A phenylalanine on a loop is the landmark of this site on the target, peptide methionine sulfoxide reductase MsrB from Yersinia pestis. The binder is a 68-residue minibinder. Every structure and binding outcome here comes from computation, not experiment.

Target sequence: MAKELNPTENIEKLSDIQRYVTQERGTEAPFTGKLLHNKRDGVYQCLCCHQPLFISESKFDSGCGWPSFYQPIDADSIRYIDDYSHNMHRIEIRCGNCDAHLGHVFPDGPQPTGERYCINSASLNFVDDQNGEQTAG

Starting binder: LRRLSESNLAEIRELIRKARNGEAGFTPKSLERFIALLRKTEDKKQVVDFFMDLGDVEFAFWYLYEFN

Substitutions are always in the binder, and each variant is compared with the parent, the best design so far.

## Variant 1

Q: Tyr65 contacts target His86 and Met88, while Glu66 hydrogen-bonds to target Tyr20 and Thr27. Can Tyr65 to Gln with Glu66 to Asn be regarded as beneficial for engagement of the target?

A: Yes, the predicted benefit is large, and this becomes the parent. Gln65 hydrogen-bonds to target Thr27 and the Arg25 backbone, while Asn66 keeps the Tyr20 bond. The pose shifts, adding hydrogen bonds from binder Arg20 and Phe26 to the target backbone. Neutral amides may suit this loop, but neither substitution is tested alone.

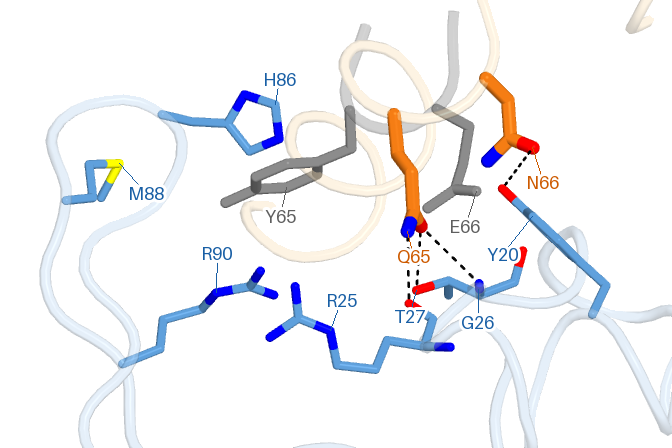
Tyr65 to Gln and Glu66 to Asn (old side chains gray, new orange) near target Tyr20, Arg25, Thr27 and His86 (blue). Only one of the repeated predictions is pictured each time, with dashes for its possible hydrogen bonds; a bond that most other predictions lack is treated as absent in the text.

## Variant 2

Q: Phe61 rests against target His86, Met88 and Arg90. What does Phe61 to Asp do to binding?

A: It impairs predicted binding. Asp61 forms a salt bridge with target Arg90 and hydrogen bonds to Thr27 and His86, but leaves Met88. These polar links probably cannot repay the lost ring packing and the cost of stripping water from a charge.

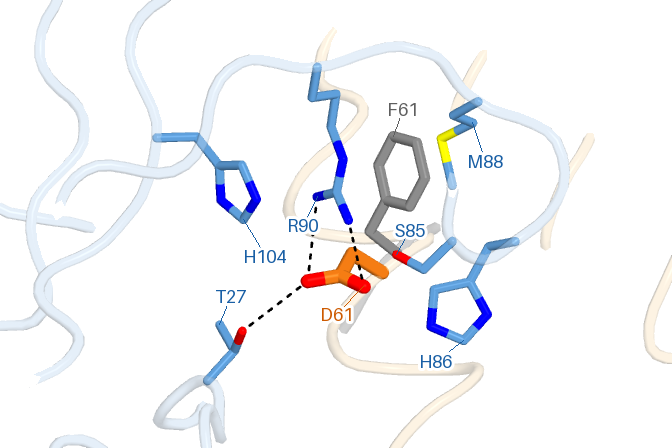
Phe61 to Asp near target Thr27, His86, Met88 and Arg90.

## Variant 3

Q: At the same patch of target His86, Met88 and Arg90, what is the binding outcome of Phe61 to Thr?

A: Impaired binding is predicted. Thr61 reaches all three residues and hydrogen-bonds to Arg90, but its small side chain likely covers them less fully than a ring.

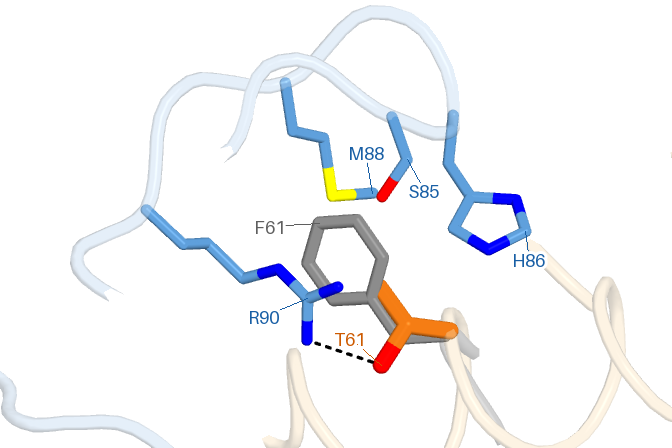
Phe61 to Thr near target His86, Met88 and Arg90.

## Variant 4

Q: Phe26 lies against target Pro30 and Phe31, and Phe61 against target His86, Met88 and Arg90. Is Phe26 to Arg with Phe61 to Thr beneficial?

A: No, it is predicted to be detrimental. Arg26 gives up that packing and hydrogen-bonds to target His37 and the Phe31 and Gly33 backbones. Thr61 is already unfavorable alone, so the effect of Arg26 remains uncertain.

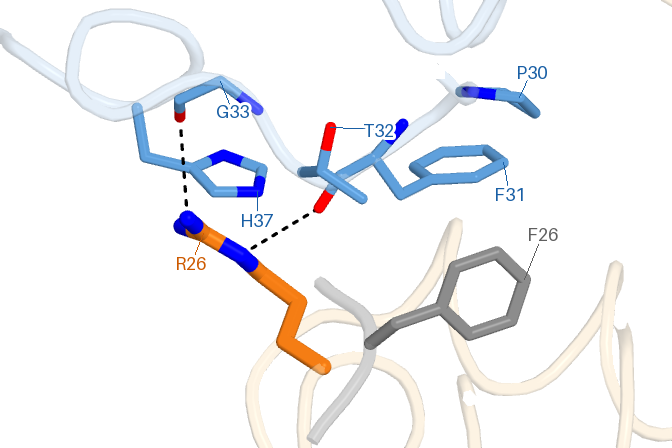
Phe26 to Arg near target Pro30, Phe31, Gly33 and His37.

## Variant 5

Q: Glu58 touches target Trp66 and Phe106 and pairs with Arg116, while Phe59 meets target Pro30, Phe31 and Trp66. What does Glu58 to Asp with Phe59 to Tyr do to binding?

A: It leaves predicted binding about unchanged, and the parent stays. Asp58 keeps the salt bridge, and Tyr59 adds a hydrogen bond to the target Cys64 backbone. Conserving both charge and ring plausibly explains the tolerance.

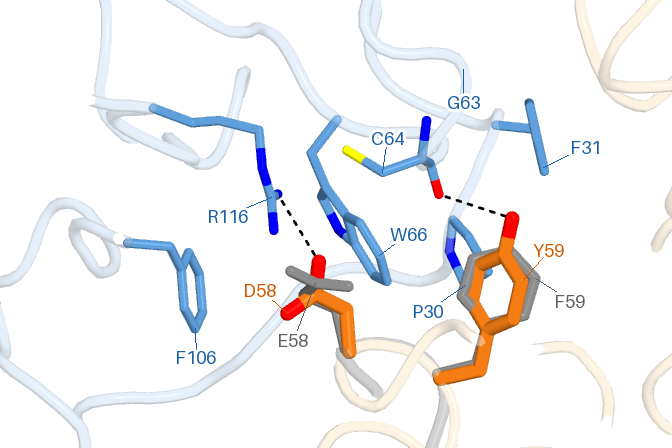
Glu58 to Asp and Phe59 to Tyr near target Pro30, Cys64, Trp66 and Arg116.

## Variant 6

Q: Phe59 sits among target Pro30, Phe31 and Trp66. What is the outcome of Phe59 to Met?

A: Essentially unchanged binding is predicted. Met59 touches the same three residues, suggesting that hydrophobic bulk matters more here than aromaticity.

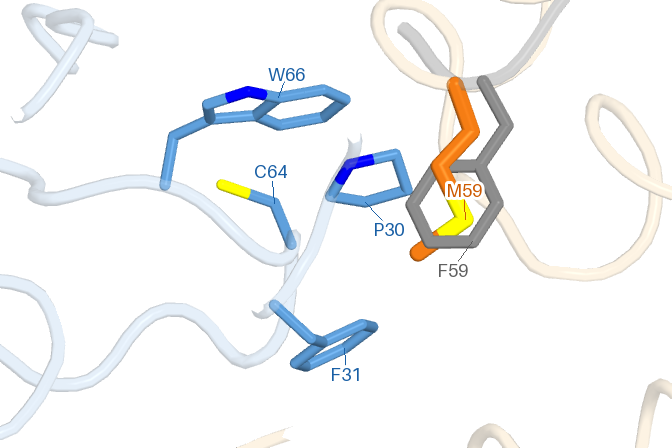
Phe59 to Met near target Pro30, Phe31 and Trp66.

## Variant 7

Q: Arg20 leans on target Phe31 and hydrogen-bonds to the Gly63 backbone, while Leu31 touches target Thr32. Can Arg20 to Met with Leu31 to His be considered beneficial?

A: No, it is modelled as inconsequential. Met20 loses the hydrogen bond but lies against target Phe31 and Gly63, and His31 meets target Ala29 and Thr32. The retained packing may be enough.

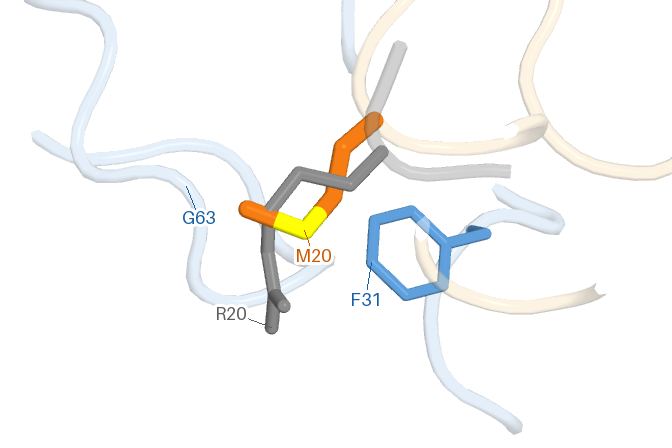
Arg20 to Met near target Phe31 and Gly63.

## Variant 8

Q: Ala24 only grazes target Phe31 and His37. How does Ala24 to Lys affect binding?

A: It leaves computed binding much the same. Lys24 stays just as peripheral, so its charge probably finds no partner.

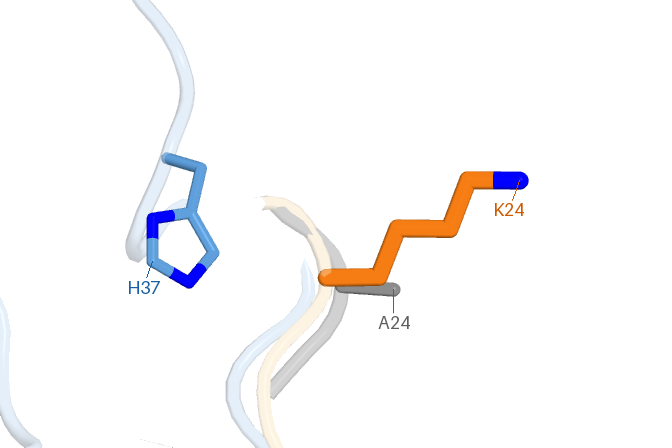
Ala24 to Lys near target His37.

## Variant 9

Q: Gly22, in a loop, makes faint contact with target His37. What is the outcome of Gly22 to Ser?

A: Slightly improved binding is predicted, and Ser22 joins the parent. Its contact with His37 is equally faint, so the contacts do not explain the gain.

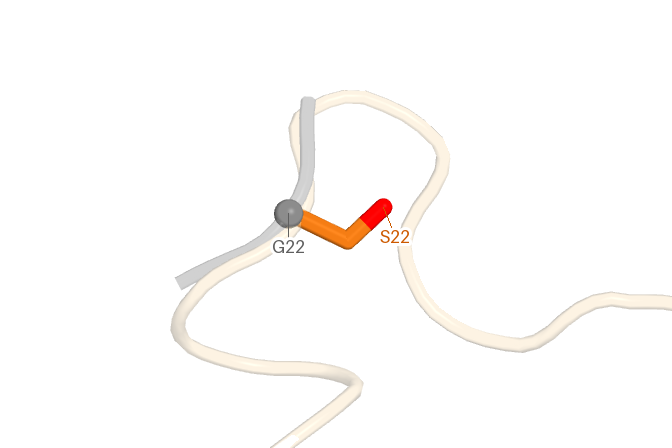
Gly22 to Ser, with no target residue close enough to draw.

## Variant 10

Q: Arg20 contacts target Phe31 and Gly63, and Glu58 contacts target Trp66, Phe106 and Arg116. Is Arg20 to Trp with Glu58 to Met beneficial?

A: No, it is expected to be detrimental. Trp20 keeps both partners. Met58 loses the salt bridge to target Arg116, although binder Asp56 picks one up. Either the missing acid or the bulky tryptophan could be responsible.

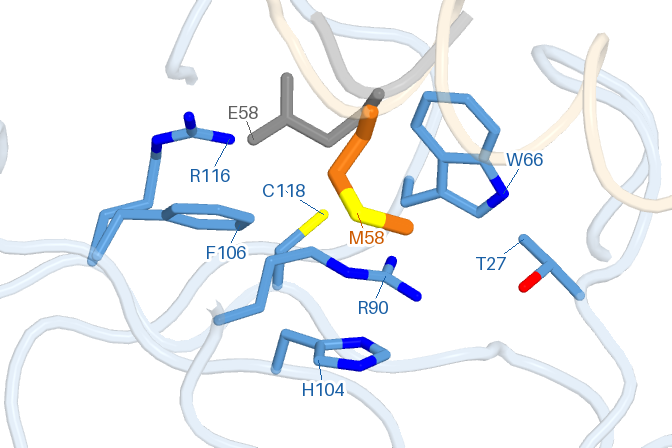
Glu58 to Met near target Trp66, Phe106, Arg116 and Cys118.

## Variant 11

Q: Arg20 meets target Phe31 and Gly63, while Phe61 covers target His86, Met88 and Arg90. What does Arg20 to Trp with Phe61 to Asp do to binding?

A: It greatly impairs predicted binding. The aspartate again abandons target Met88, and Trp20 lacks the Gly63 hydrogen bond. The drop exceeds that for the aspartate alone on the previous parent, suggesting that tryptophan adds a cost.

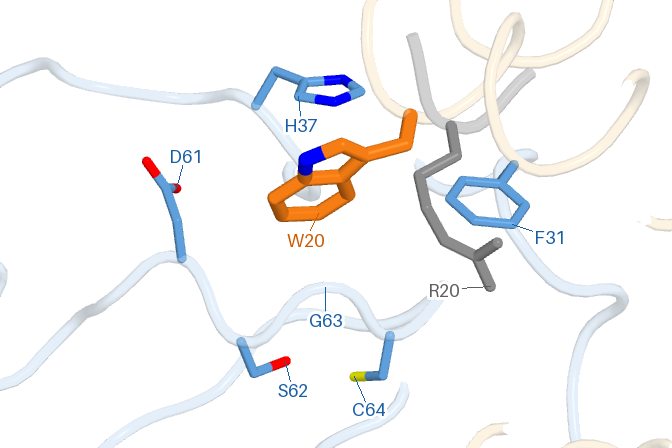
Arg20 to Trp near target Phe31, His37, Asp61 and Gly63.

## Variant 12

Q: Leu64 rests on target His86. What is the binding outcome of Leu64 to Thr?

A: Roughly unchanged binding is computed. Thr64 still touches His86, so this contact apparently does not need a large hydrophobic side chain.

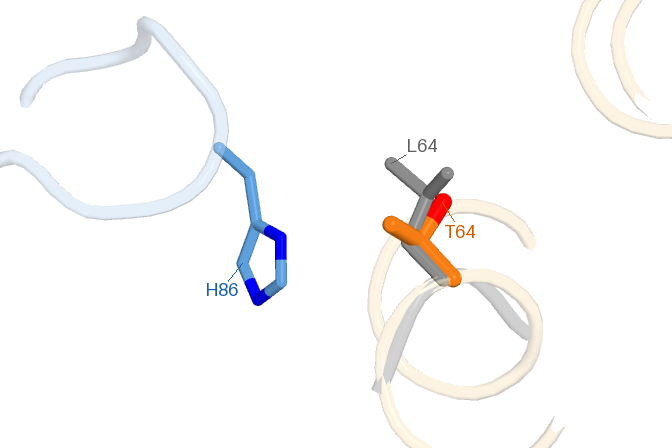
Leu64 to Thr beside target His86.

## Variant 13

Q: Phe59 contacts target Pro30, Phe31 and Trp66, and Gln65 holds the target loop from Arg25 to Thr27. Can Phe59 to Tyr with Gln65 to Glu be regarded as beneficial?

A: No, it is predicted to be inconsequential. Tyr59 again hydrogen-bonds to target Cys64. Glu65 loses the bonds to the loop backbone but gains a salt bridge with target Arg90. Gains and losses may cancel.

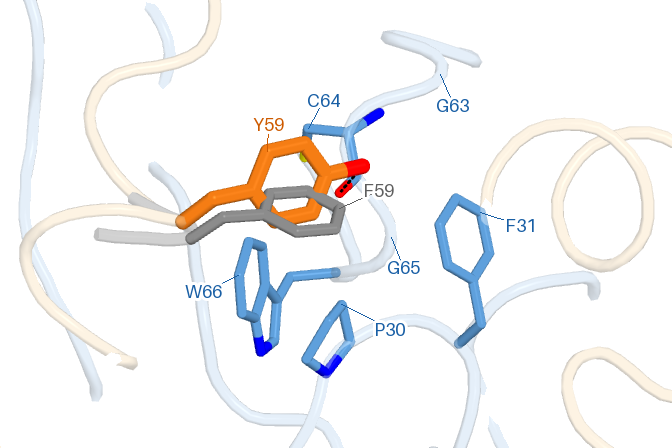
Phe59 to Tyr near target Pro30, Phe31, Cys64 and Trp66.

## Variant 14

Q: Phe61 lies on target His86, Met88 and Arg90, and Gln65 hydrogen-bonds to target Arg25 and Thr27. How does Phe61 to Glu with Gln65 to Leu affect binding?

A: It severely impairs modelled binding. Glu61 pairs with target Arg90 but leaves His86, and Leu65 touches the loop without hydrogen-bonding. Losing both ring and amide probably hurts, though their shares cannot be separated.

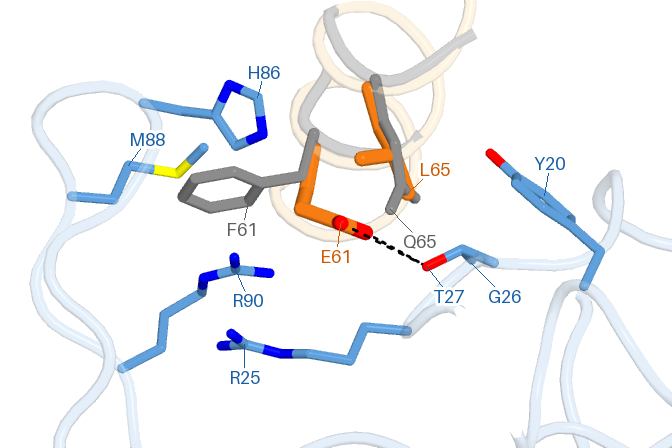
Phe61 to Glu and Gln65 to Leu near target Arg25, Thr27, His86 and Arg90.

## Variant 15

Q: Two loop residues, Ala24 and Asp56, scarcely reach target Phe31 and Cys64, respectively. What is the outcome of Ala24 to Ile with Asp56 to Leu?

A: Improved binding is predicted, and both substitutions enter the parent. Ile24 only brushes target Phe31 and His37, and Leu56 has no consistent target partner. The contacts neither explain the gain nor show which substitution supplies it.

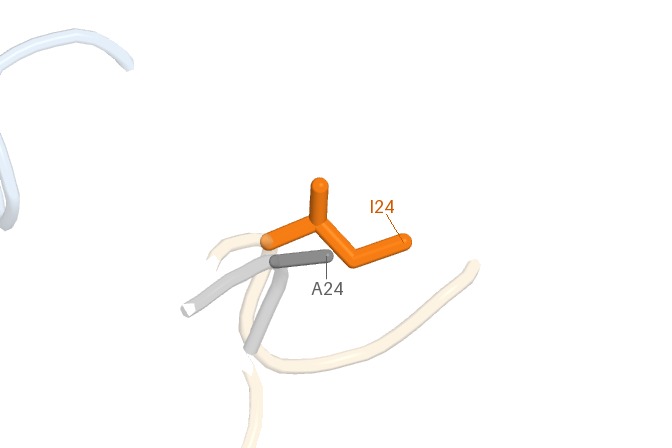
Ala24 to Ile, with no target residue near enough to show.

## Variant 16

Q: Glu58 pairs with target Arg116, and Gln65 hydrogen-bonds to target Arg25 and Thr27. Is Glu58 to Asp with Gln65 to Glu beneficial?

A: No, it is predicted to be detrimental. Asp58 keeps its contacts, while Glu65 pairs with target Arg90 but loses Arg25 and Gly26. Binder Phe61 also slips off target His86. Each substitution is tolerated alongside Tyr59 in earlier variants, so small costs may add up here, or tyrosine may offset them there.

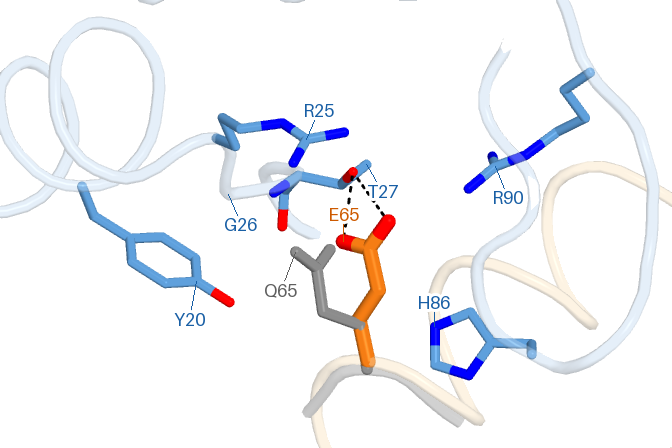
Gln65 to Glu near target Arg25, Thr27, His86 and Arg90.

## What the target wants

The best design is variant 15, predicted to bind far better than the start, with a confidently modelled interface. It carries Gly22 to Ser, Ala24 to Ile, Asp56 to Leu, Tyr65 to Gln and Glu66 to Asn.

Final binder: LRRLSESNLAEIRELIRKARNSEIGFTPKSLERFIALLRKTEDKKQVVDFFMDLGLVEFAFWYLQNFN

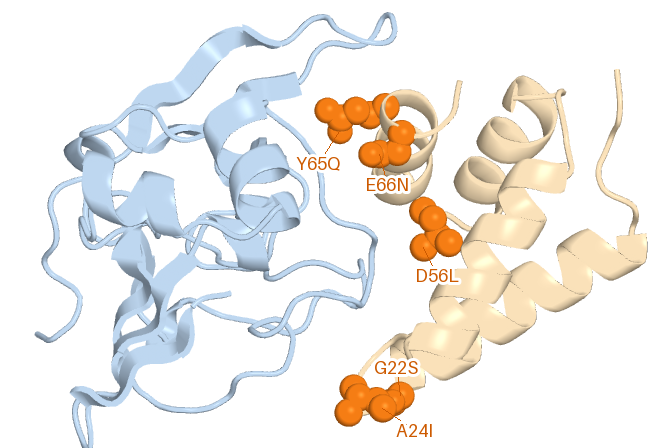
The final complex, with the target pale blue, the binder pale orange and side chains that differ from the start as orange spheres.

The binder's fourth helix carries most of the interface. The predictions favor phenylalanine at 61 against target His86, Met88 and Arg90, and neutral amides at 65 and 66 facing target Arg25, Thr27 and Tyr20. They support a bulky, largely hydrophobic residue at 59 and, less certainly, an acid at 58 beside target Arg116. Binder Trp62, never varied, lies across target Thr27, Ala29, Pro30 and Trp66.

Binder Ala19, Arg20 and Phe26 gather around target Phe31, while binder positions 31 and 64 tolerate the polar replacements tried. At the rim, the predictions favor Ser22 slightly and Ile24 with Leu56 as a pair, for unclear reasons.

They disfavor small or acidic residues at 61, even when these add hydrogen bonds or salt bridges, and Asp58 combined with Glu65. Trp20, Arg26, Met58 and Leu65 also warrant caution, although each appears only alongside another substitution.